User: The target is the Neurogenic locus notch like protein from Legionella israelensis.

Target sequence: MKNQSRFLFILLSVFFITIAHSKEPVVCDSKYVLCNAAPCQAIPGMKDRALCTCSIWEGKNIGYSACEQRNPQTAPYQQTKLLSTFSFGGMHYKYIHCKAGTPWTNCLDQECFIDKNDPRRAHCNCKIEEGTAYVTFAGMCDINACDKSMWSGAKADDNLKFMNLLSKDMAYETPPMRACLNKHNENNEAKHD

Starting minibinder: QEPDLDDLSEEEADAFFDLLFSDNGFDFGDAADSDSDDDDPAAISEETLEAFVQRALELLEAQ

Backbone model:
């Protein structure tokens, strides 16, 4: 009986080692760059890279990097780096869904450099993606905005997962972020009928 | 051969961005001075992006 339980634990340990190669998101309480509503620019001469300027926040945030990596880091030339992650920070609480096929900018877990002249801003070298559905908090709920700029945002699956995990961690009943209700009406005026 | 940002490996690109964002790299001064009454991050102008790329090519050539 006991020997059979020990064999089971050894098999579970091997199985856990295999599973431990997959990353789980981590909620941290730190400074972070929030990069989900910026118009980004492809960097000429760089494959699949874009330059984004994004806002710095402090509080609960979620990404795949360990919490020790979330703190500001001194880079080799004495500049300060800060990771871009996901959170409910900022004032953009409505997002549009964009289907795969328009280029967008994924800044998740990317190193950003704090601006020396404006410590509320950071500059990020982010990855350009085309093959995944995404959300962006830019575009003022205009569905046509997906084609108007290369927006920073989040993978649609990550947005859903991160909203749920971060809400649970913060004891929110519902996430403070919502999908846009009327993606074709930019002024959002309530005209009856 | 003329230097090309696209020839950098991932590790080389990461090290190069440390240099490019240093005080001796590209100065985002006026480009980063956004009007703070807007909660959206400021878009980087085409002129600023061109200056950024030009500085990147200069630094790459110096290596």
């Amino acid at each position: 009986m006991k020997n059979q339980s020990r064999f089971l634990f050894i098999l579970l340990s091997v199985f856990f080692i295999t599973i431990a190669h997959s990353k789980e998101p981590v909620v941290c309480d730190s400074k972070y760059v929030l990069c989900n509503a910026a118009p980004c620019q492809a960097i000429p001469g760089m494959k699949d890279r874009a330059l984004c300027t994004c806002s710095i926040w402090e509080g609960k945030n979620i990404g795949y990097s360990a919490c020790e990596q979330r703190n500001p880091q001194t880079a080799p030339y004495q500049q300060t780096k800060l990771l871009s992650t996901f959170s409910f920070g900022g004032m953009h609480y409505k997002y549009i869904h964009c289907k795969a096929g328009t280029p967008w900018t994924n800044c998740l877990d990317q190193e950003c450099f704090i601006d020396k002249n404006d410590p509320r801003r950071a500059h990020c070298n982010c990855k350009i993606e085309e093959g995944t559905a995404y959300v962006t908090f830019a575009g003022m709920c205009d569905i046509n905005a997906c084609d108007k700029s290369m927006w920073s945002g989040a993978k649609a699956d990550d947005n859903l997962k991160f909203m749920n995990l971060l809400s649970k961690d913060m004891a929110y009943e519902t996430p403070p972020m919502r999908a846009c209700l009327n993606k074709h009406n930019e002024n959002n005026e309530a005209k009856h009928d | 051969q003329e230097p090309d940002l696209d020839d950098l490996s991932e590790e080389e690109a990461d090290a190069f961005f440390d240099l490019l964002f240093s005080d001796n790299g590209f100065d985002f001064g006026d480009a980063a001075d956004s009007d703070s009454d807007d909660d959206d991050p400021a878009a980087i102008s085409e002129e600023t992006l061109e200056a950024f790329v030009q500085r990147a090519l200069e630094l790459l050539e110096a290596q």

All structures and binding changes here come from computational predictions for each mutant, not from measurements.

Does the binder mutant D40Y, P41E, I44G show enhanced predicted affinity over the starting design?

Expert: No, greatly diminished, and the model cannot place it reliably. In the starting binder, D40 hydrogen-bonds to target H92, P41 rests on target A38, and I44 lies against target L51 and T53. Glycine removes that last hydrophobic side chain, a plausible cost, though the replacements cannot be judged separately.

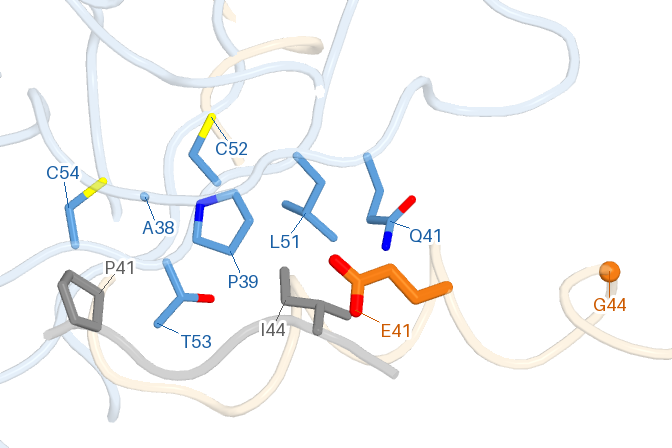
P41E and I44G on the earlier pose near target A38, L51 and T53, with old side chains gray, new ones orange and target residues blue. Dashes in these pictures mark polar contacts in a single prediction; a bond that most other predictions lack is treated as absent in the text.

User: With E10K, D14A and V53S, is predicted binding tightened or loosened?

Expert: Much loosened, by the look of it, with no dependable pose. The binder's E10 and D14 only graze target R49, while its V53 sits against target P44. Removing acids near an arginine and making a nonpolar contact polar could both matter.

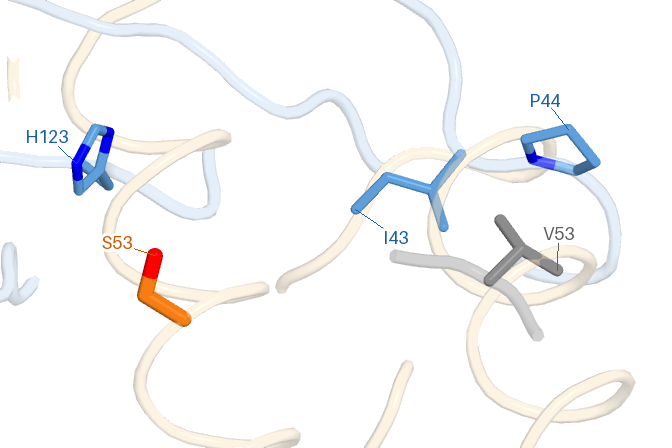
V53S on the earlier pose, near target I43 and P44.

User: Would the binder be expected to bind better or worse after D6T, D14Y and D40H?

Expert: Far worse, apparently, and its placement becomes uncertain. Binder D6 hydrogen-bonds to the backbone of target G45 and K47, and threonine may suit that loop less well. The other replacements remove the acids near target R49 and H92.

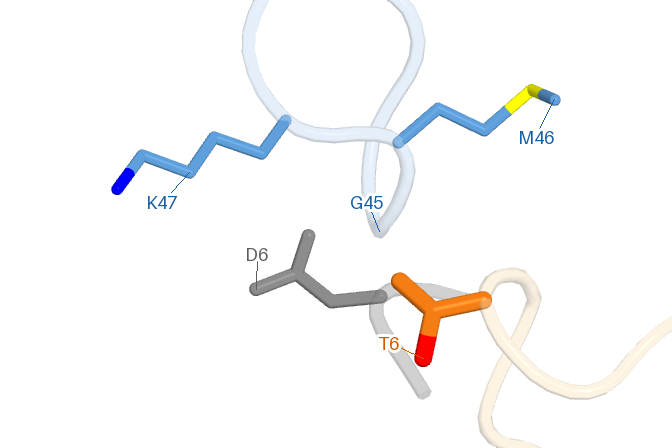
D6T beside target G45, M46 and K47.

User: Tell me plainly whether F28N, G29A and S34Y help or harm predicted binding.

Expert: They harm it badly, leaving no trustworthy pose. Binder F28 lies against target L51 and H123, while G29 and S34 only brush target N117 and R121. The binder loop loses an aromatic ring and some flexibility and gains bulk elsewhere, but the cause is unresolved.

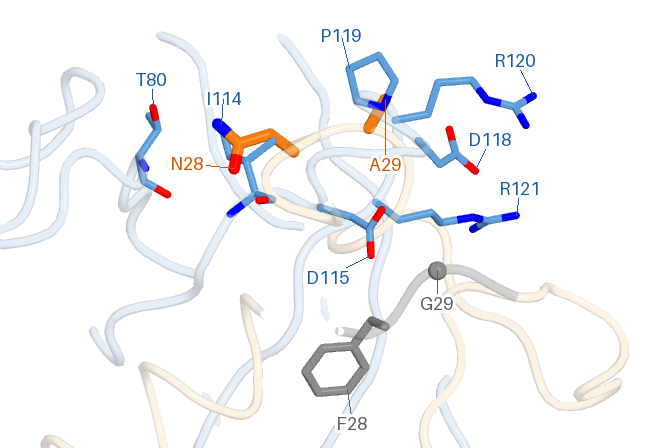
F28N and G29A on the earlier pose, near target D115, D118 and R121.

User: Is the D18F, D40N, A43R mutant predicted to bind more tightly than the best design so far?

Expert: No, far less tightly, with no clear binding position. Binder D18 nestles against target P76 and Y77 and forms a salt bridge with target K81, which phenylalanine cannot do. Binder A43, a small residue against target P39, may also lack room for arginine.

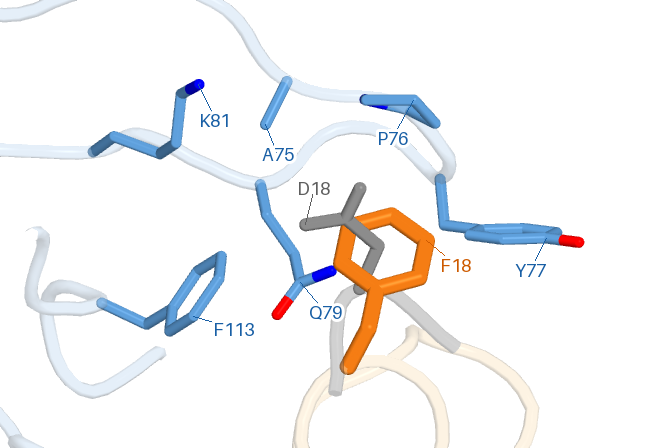
D18F among target P76, Y77, Q79 and K81.

User: Does D27T, D39L, D40E show enhanced predicted affinity over the best design so far?

Expert: Yes, enhanced, and these replacements carry forward. Their own contacts do not explain it: binder T27 skims target N117 as the aspartate did, and neither L39 nor E40 touches the target consistently. The hydrogen bond to target H92 is gone, so it appears dispensable.

The pose shifts, however. Binder L5 gains a backbone hydrogen bond with target G45, F16 meets target M46, and A43 meets target C40. These may outweigh the losses, which include binder D23's salt bridge with target K116 and I44's backbone bond to target Q41.

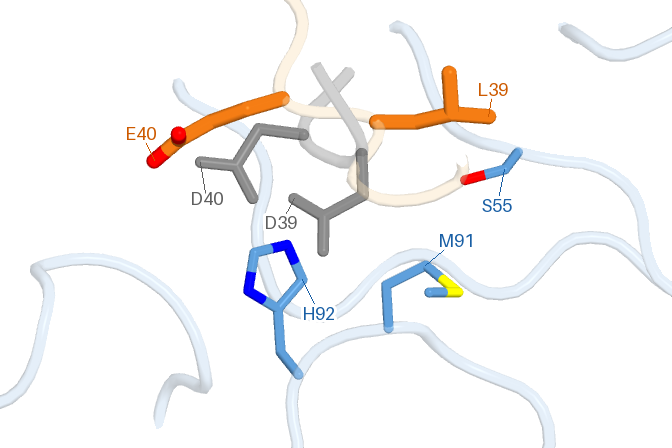
D39L and D40E near target S55, M91 and H92.

User: With D6E, S22I and N24E, is predicted binding tightened or loosened?

Expert: Sharply loosened, it seems. Binder position 6 trades its contact with target M46 and its bond to the target K47 backbone for a backbone bond with target G45. Binder I22 still meets target Y77, but E24 loses the asparagine's hydrogen bond to target K116. The pose moves, and binder D18 leaves target P76 and Y77. Keeping the charge at position 6 may not be enough if the reach changes.

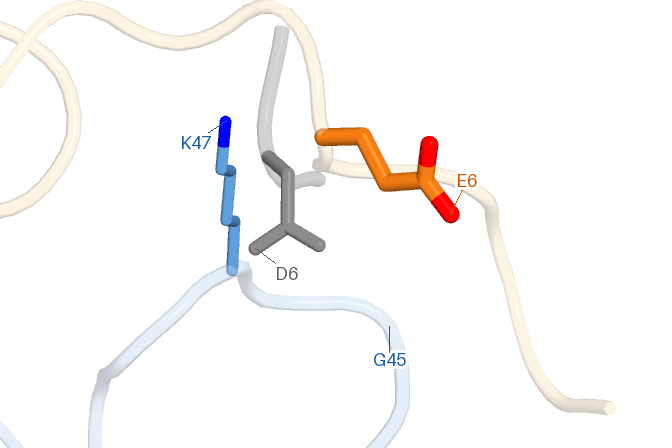
D6E near target G45 and K47, with the old binder laid onto the new pose.

User: Should the binder bind better or worse after D4E, D35V and D37R?

Expert: Far worse is the prediction, without a reliable pose. Binder D4 and D35 have only glancing contacts with target G45 and R120, and D37 leans on target M91. Making this acidic loop less negative near a target arginine might hurt, but the contacts offer little explanation.

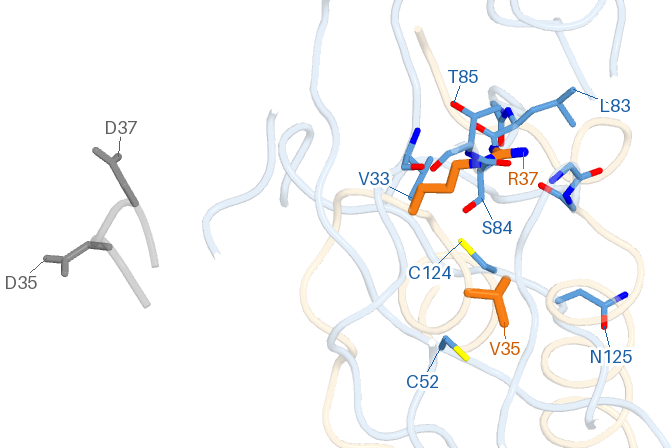
D35V and D37R on the earlier pose, near target L82, S84, D109 and Q110.

User: Plainly, do F28S, G29K and P41N help or harm predicted binding?

Expert: They help, and join the best design so far. Binder F28 lay on target L51 and H123. Serine instead hydrogen-bonds to target D115 through both backbone and side chain, and sits against target R121. A small hydroxyl plausibly suits that charged patch.

Binder K29 just reaches target N117, N41 settles more closely on target P39 than the proline did, and D23 regains its salt bridge with target K116. No replacement can take sole credit.

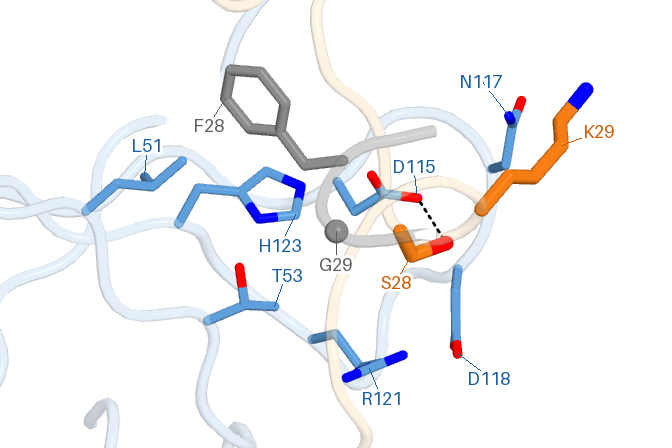
F28S and G29K near target L51, D115, N117, R121 and H123.

User: Is I44V, V53I, Q54N expected to bind more tightly than the best design so far?

Expert: No, much less tightly, and the model finds no convincing pose. Binder I44 rests on target Q41, V53 grazes target I43 and P44, and Q54 has no lasting target contact. These are conservative replacements, and the contacts do not account for so large a drop.

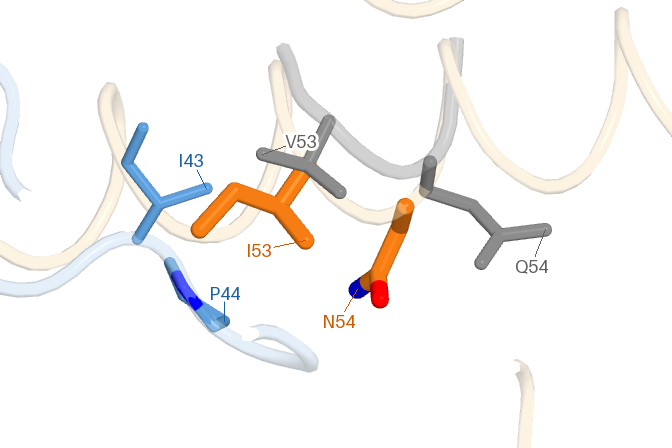
V53I and Q54N on the earlier pose, near target I43 and P44.

User: Does L19I, A31L, D37N show enhanced predicted affinity over the best design so far?

Expert: No, diminished. Binder I19 and L31 keep the contacts with target Y77 and T53, but N37 loses the aspartate's contact with target M140. Binder S28 no longer nestles against target D115 and R121, and N41 leaves target P39. The bulkier leucine or the lost charge may unsettle the loop.

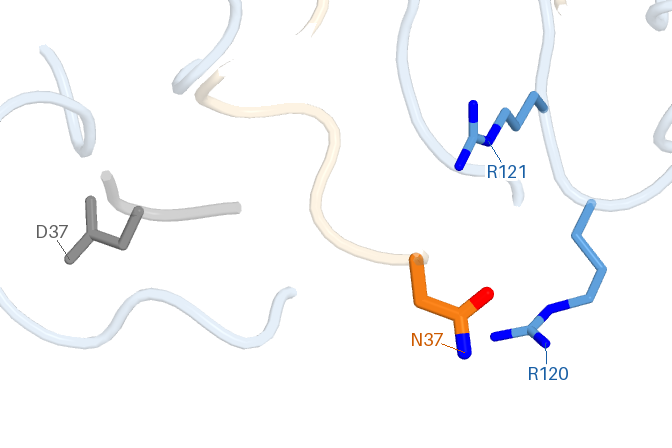
D37N near target R120 and R121, with the old binder laid onto the new pose.

User: With D18F, L39Q and S45L, is predicted binding tightened or loosened?

Expert: Greatly loosened, by the look of it. Binder F18 keeps the backbone bond to target Q79 and touches target Y77, but loses target P76 and the K81 salt bridge. Binder L39 has come to rest on target G139, D142 and A145, and glutamine gives that up. Although binder L45 now lies against target Q41, binder N41, A43 and I44 lose their contacts with target P39 or Q41. Added hydrophobic bulk seems a poor exchange for these interactions.

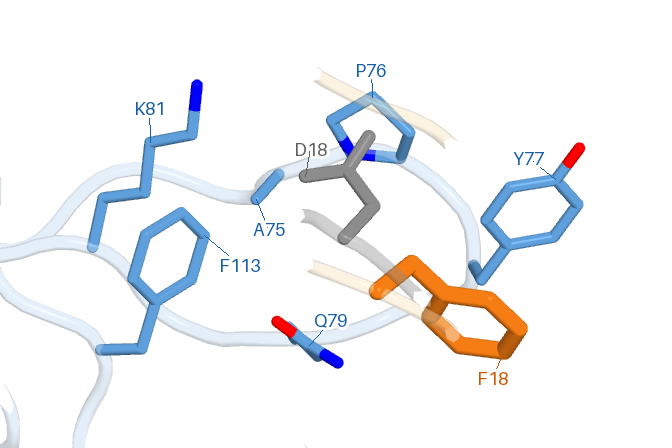
D18F beside target P76, Y77, Q79 and K81.

User: Would predicted binding be better or worse after K29D, A32P and L39D?

Expert: Far worse, with the pose in doubt. Binder A32 touches target P39 and makes a backbone hydrogen bond to target R121, and proline could distort that stretch. Aspartate at binder position 39 could put a like charge near target D142, although the starting design has it too. Binder K29 only brushes target N117.

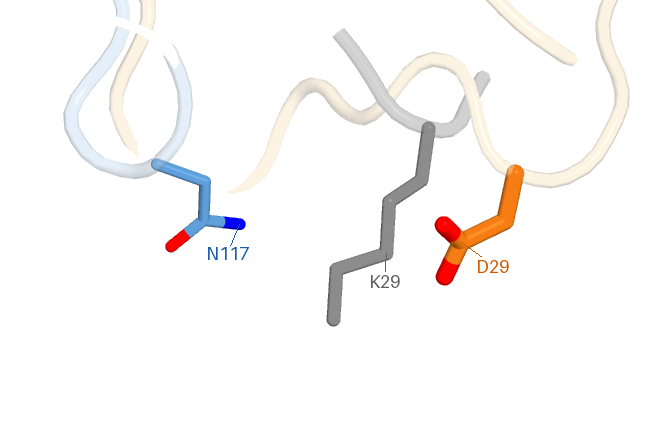
K29D on the earlier pose, near target N117.

User: Tell me plainly whether E2L, F17I and L19Q help or harm predicted binding.

Expert: They harm it severely, and no credible pose emerges. Binder E2 makes no regular contact, but F17 fits among target I43, M46, F113 and N125, and L19 lies on target Y77. Isoleucine probably fills that largely hydrophobic site less well than a flat ring, and glutamine gives the tyrosine a more polar partner.

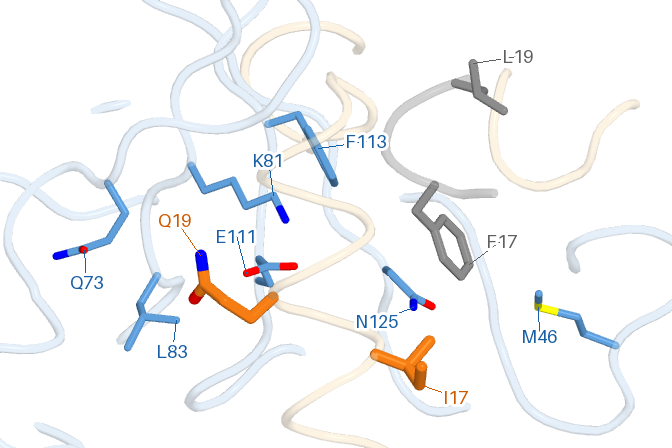
F17I and L19Q on the earlier pose, near target M46, K81, F113 and N125.

User: Is L5A, S22D, K29E predicted to bind more tightly than the best design so far?

Expert: No, far less tightly. Binder A5 still touches target G45 and M46 but loses the backbone bond to G45. Binder D22 gives up serine's contact with target Y77 and backbone bond to target Q79, and E29 drifts from target N117. Binder D18 and N41 also leave target P76 and P39. New bonds from binder F21, D33 and D37 to target Q79, R121 and H92 apparently fail to compensate.

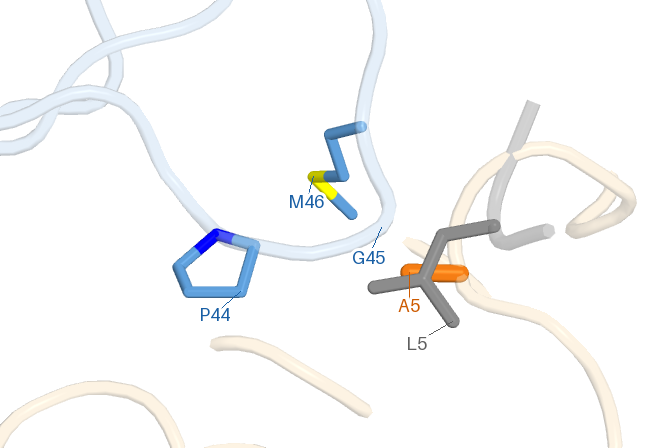
L5A beside target P44, G45 and M46.

User: Does F17W, D18T, V53E show enhanced predicted affinity over the best design so far?

Expert: No, greatly diminished, with no secure placement. Tryptophan may be too large for binder F17's site between target M46 and F113. Threonine cannot replace binder D18's salt bridge with target K81, and glutamate at binder position 53 brings charge toward nonpolar target I43 and P44.

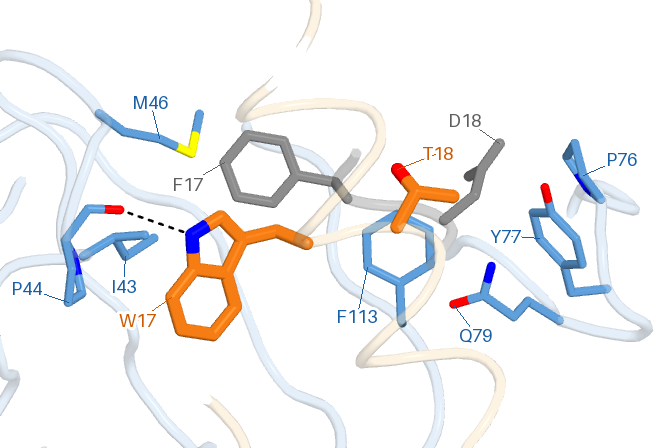
F17W and D18T among target I43, M46, Y77, Q79 and F113.

User: With F17S, T27Y and S45Q, is predicted binding tightened or loosened?

Expert: Much loosened, it appears, and the pose is uncertain. Binder T27 only skims target D115, N117 and H123, and S45 skims target Q41. The likelier cost is shrinking binder F17 to serine, which would leave its hydrophobic site mostly empty. Smaller and larger residues there both accompany large drops, though always alongside other replacements.

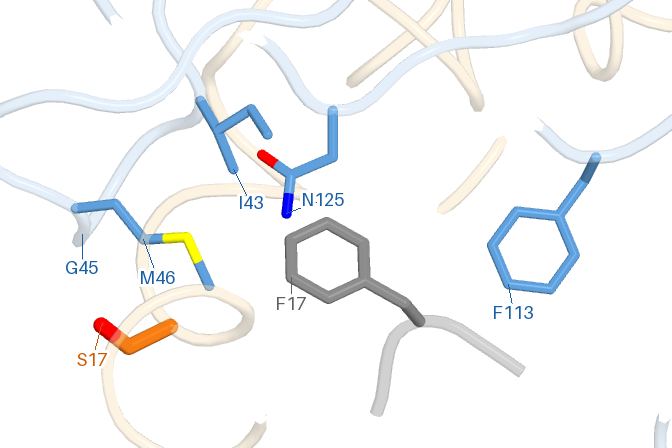
F17S on the earlier pose, near target I43, M46, F113 and N125.

User: Would the binder be expected to bind better or worse after D6S, E46G and E50K?

Expert: Far worse, apparently. Binder D6 holds target M46 and the K47 backbone, E46 grazes target Q41 and P44, and E50 rests on target P44. None of the new residues keeps a stable contact. The pose shifts, drawing binder D18 off target P76 and loosening S28 against target D115 and R121. Glycine could also weaken the binder's second helix.

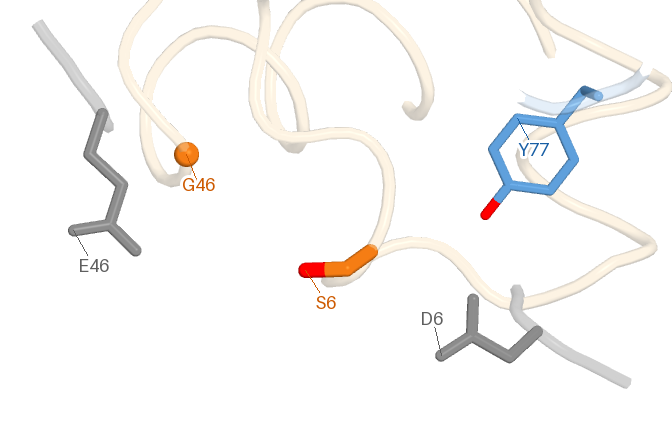
D6S and E46G with target Y77, the old binder laid onto the new pose.

User: Which design comes out best, and what does this target want from a binder?

Expert: The best carries D27T, F28S, G29K, D39L, D40E and P41N. It is predicted to bind far better than the start, with a confidently modelled interface.

Final sequence: QEPDLDDLSEEEADAFFDLLFSDNGFTSKDAADSDSDDLENAAISEETLEAFVQRALELLEAQ

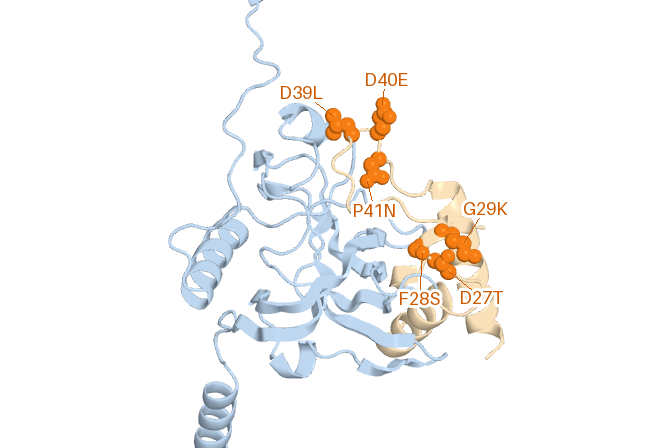
The whole final complex, with the target pale blue, the binder pale orange and side chains that differ from the start as orange spheres.

Because replacements always come in groups, the preference at any one position is an inference. The predictions favor a hydrophobic core, with binder F17 among target I43, M46 and F113, F16 on target M46, and F21, F26 and L49 around target L51. Beside it, they favor aspartate at binder position 18 for target K81, leucine at 19 and serine at 22 against target Y77, and aspartate at 23 for target K116.

In the loops, they favor binder L5 and D6 along target G45 to K47, and a small hydroxyl at position 28 for target D115. Alanines at 31, 32 and 43 fit close to target T53 and P39, with asparagine at 41 also on P39, isoleucine at 44 on target Q41, and leucine at 39 near target A145.

They disfavor resizing binder F17, removing the charge of D18, substituting D6, putting an acid at 29, or making 39 polar again in this design. Even mild replacements around binder I44 and V53 fare poorly, and new bonds are no assurance of better predicted binding when established contacts are lost.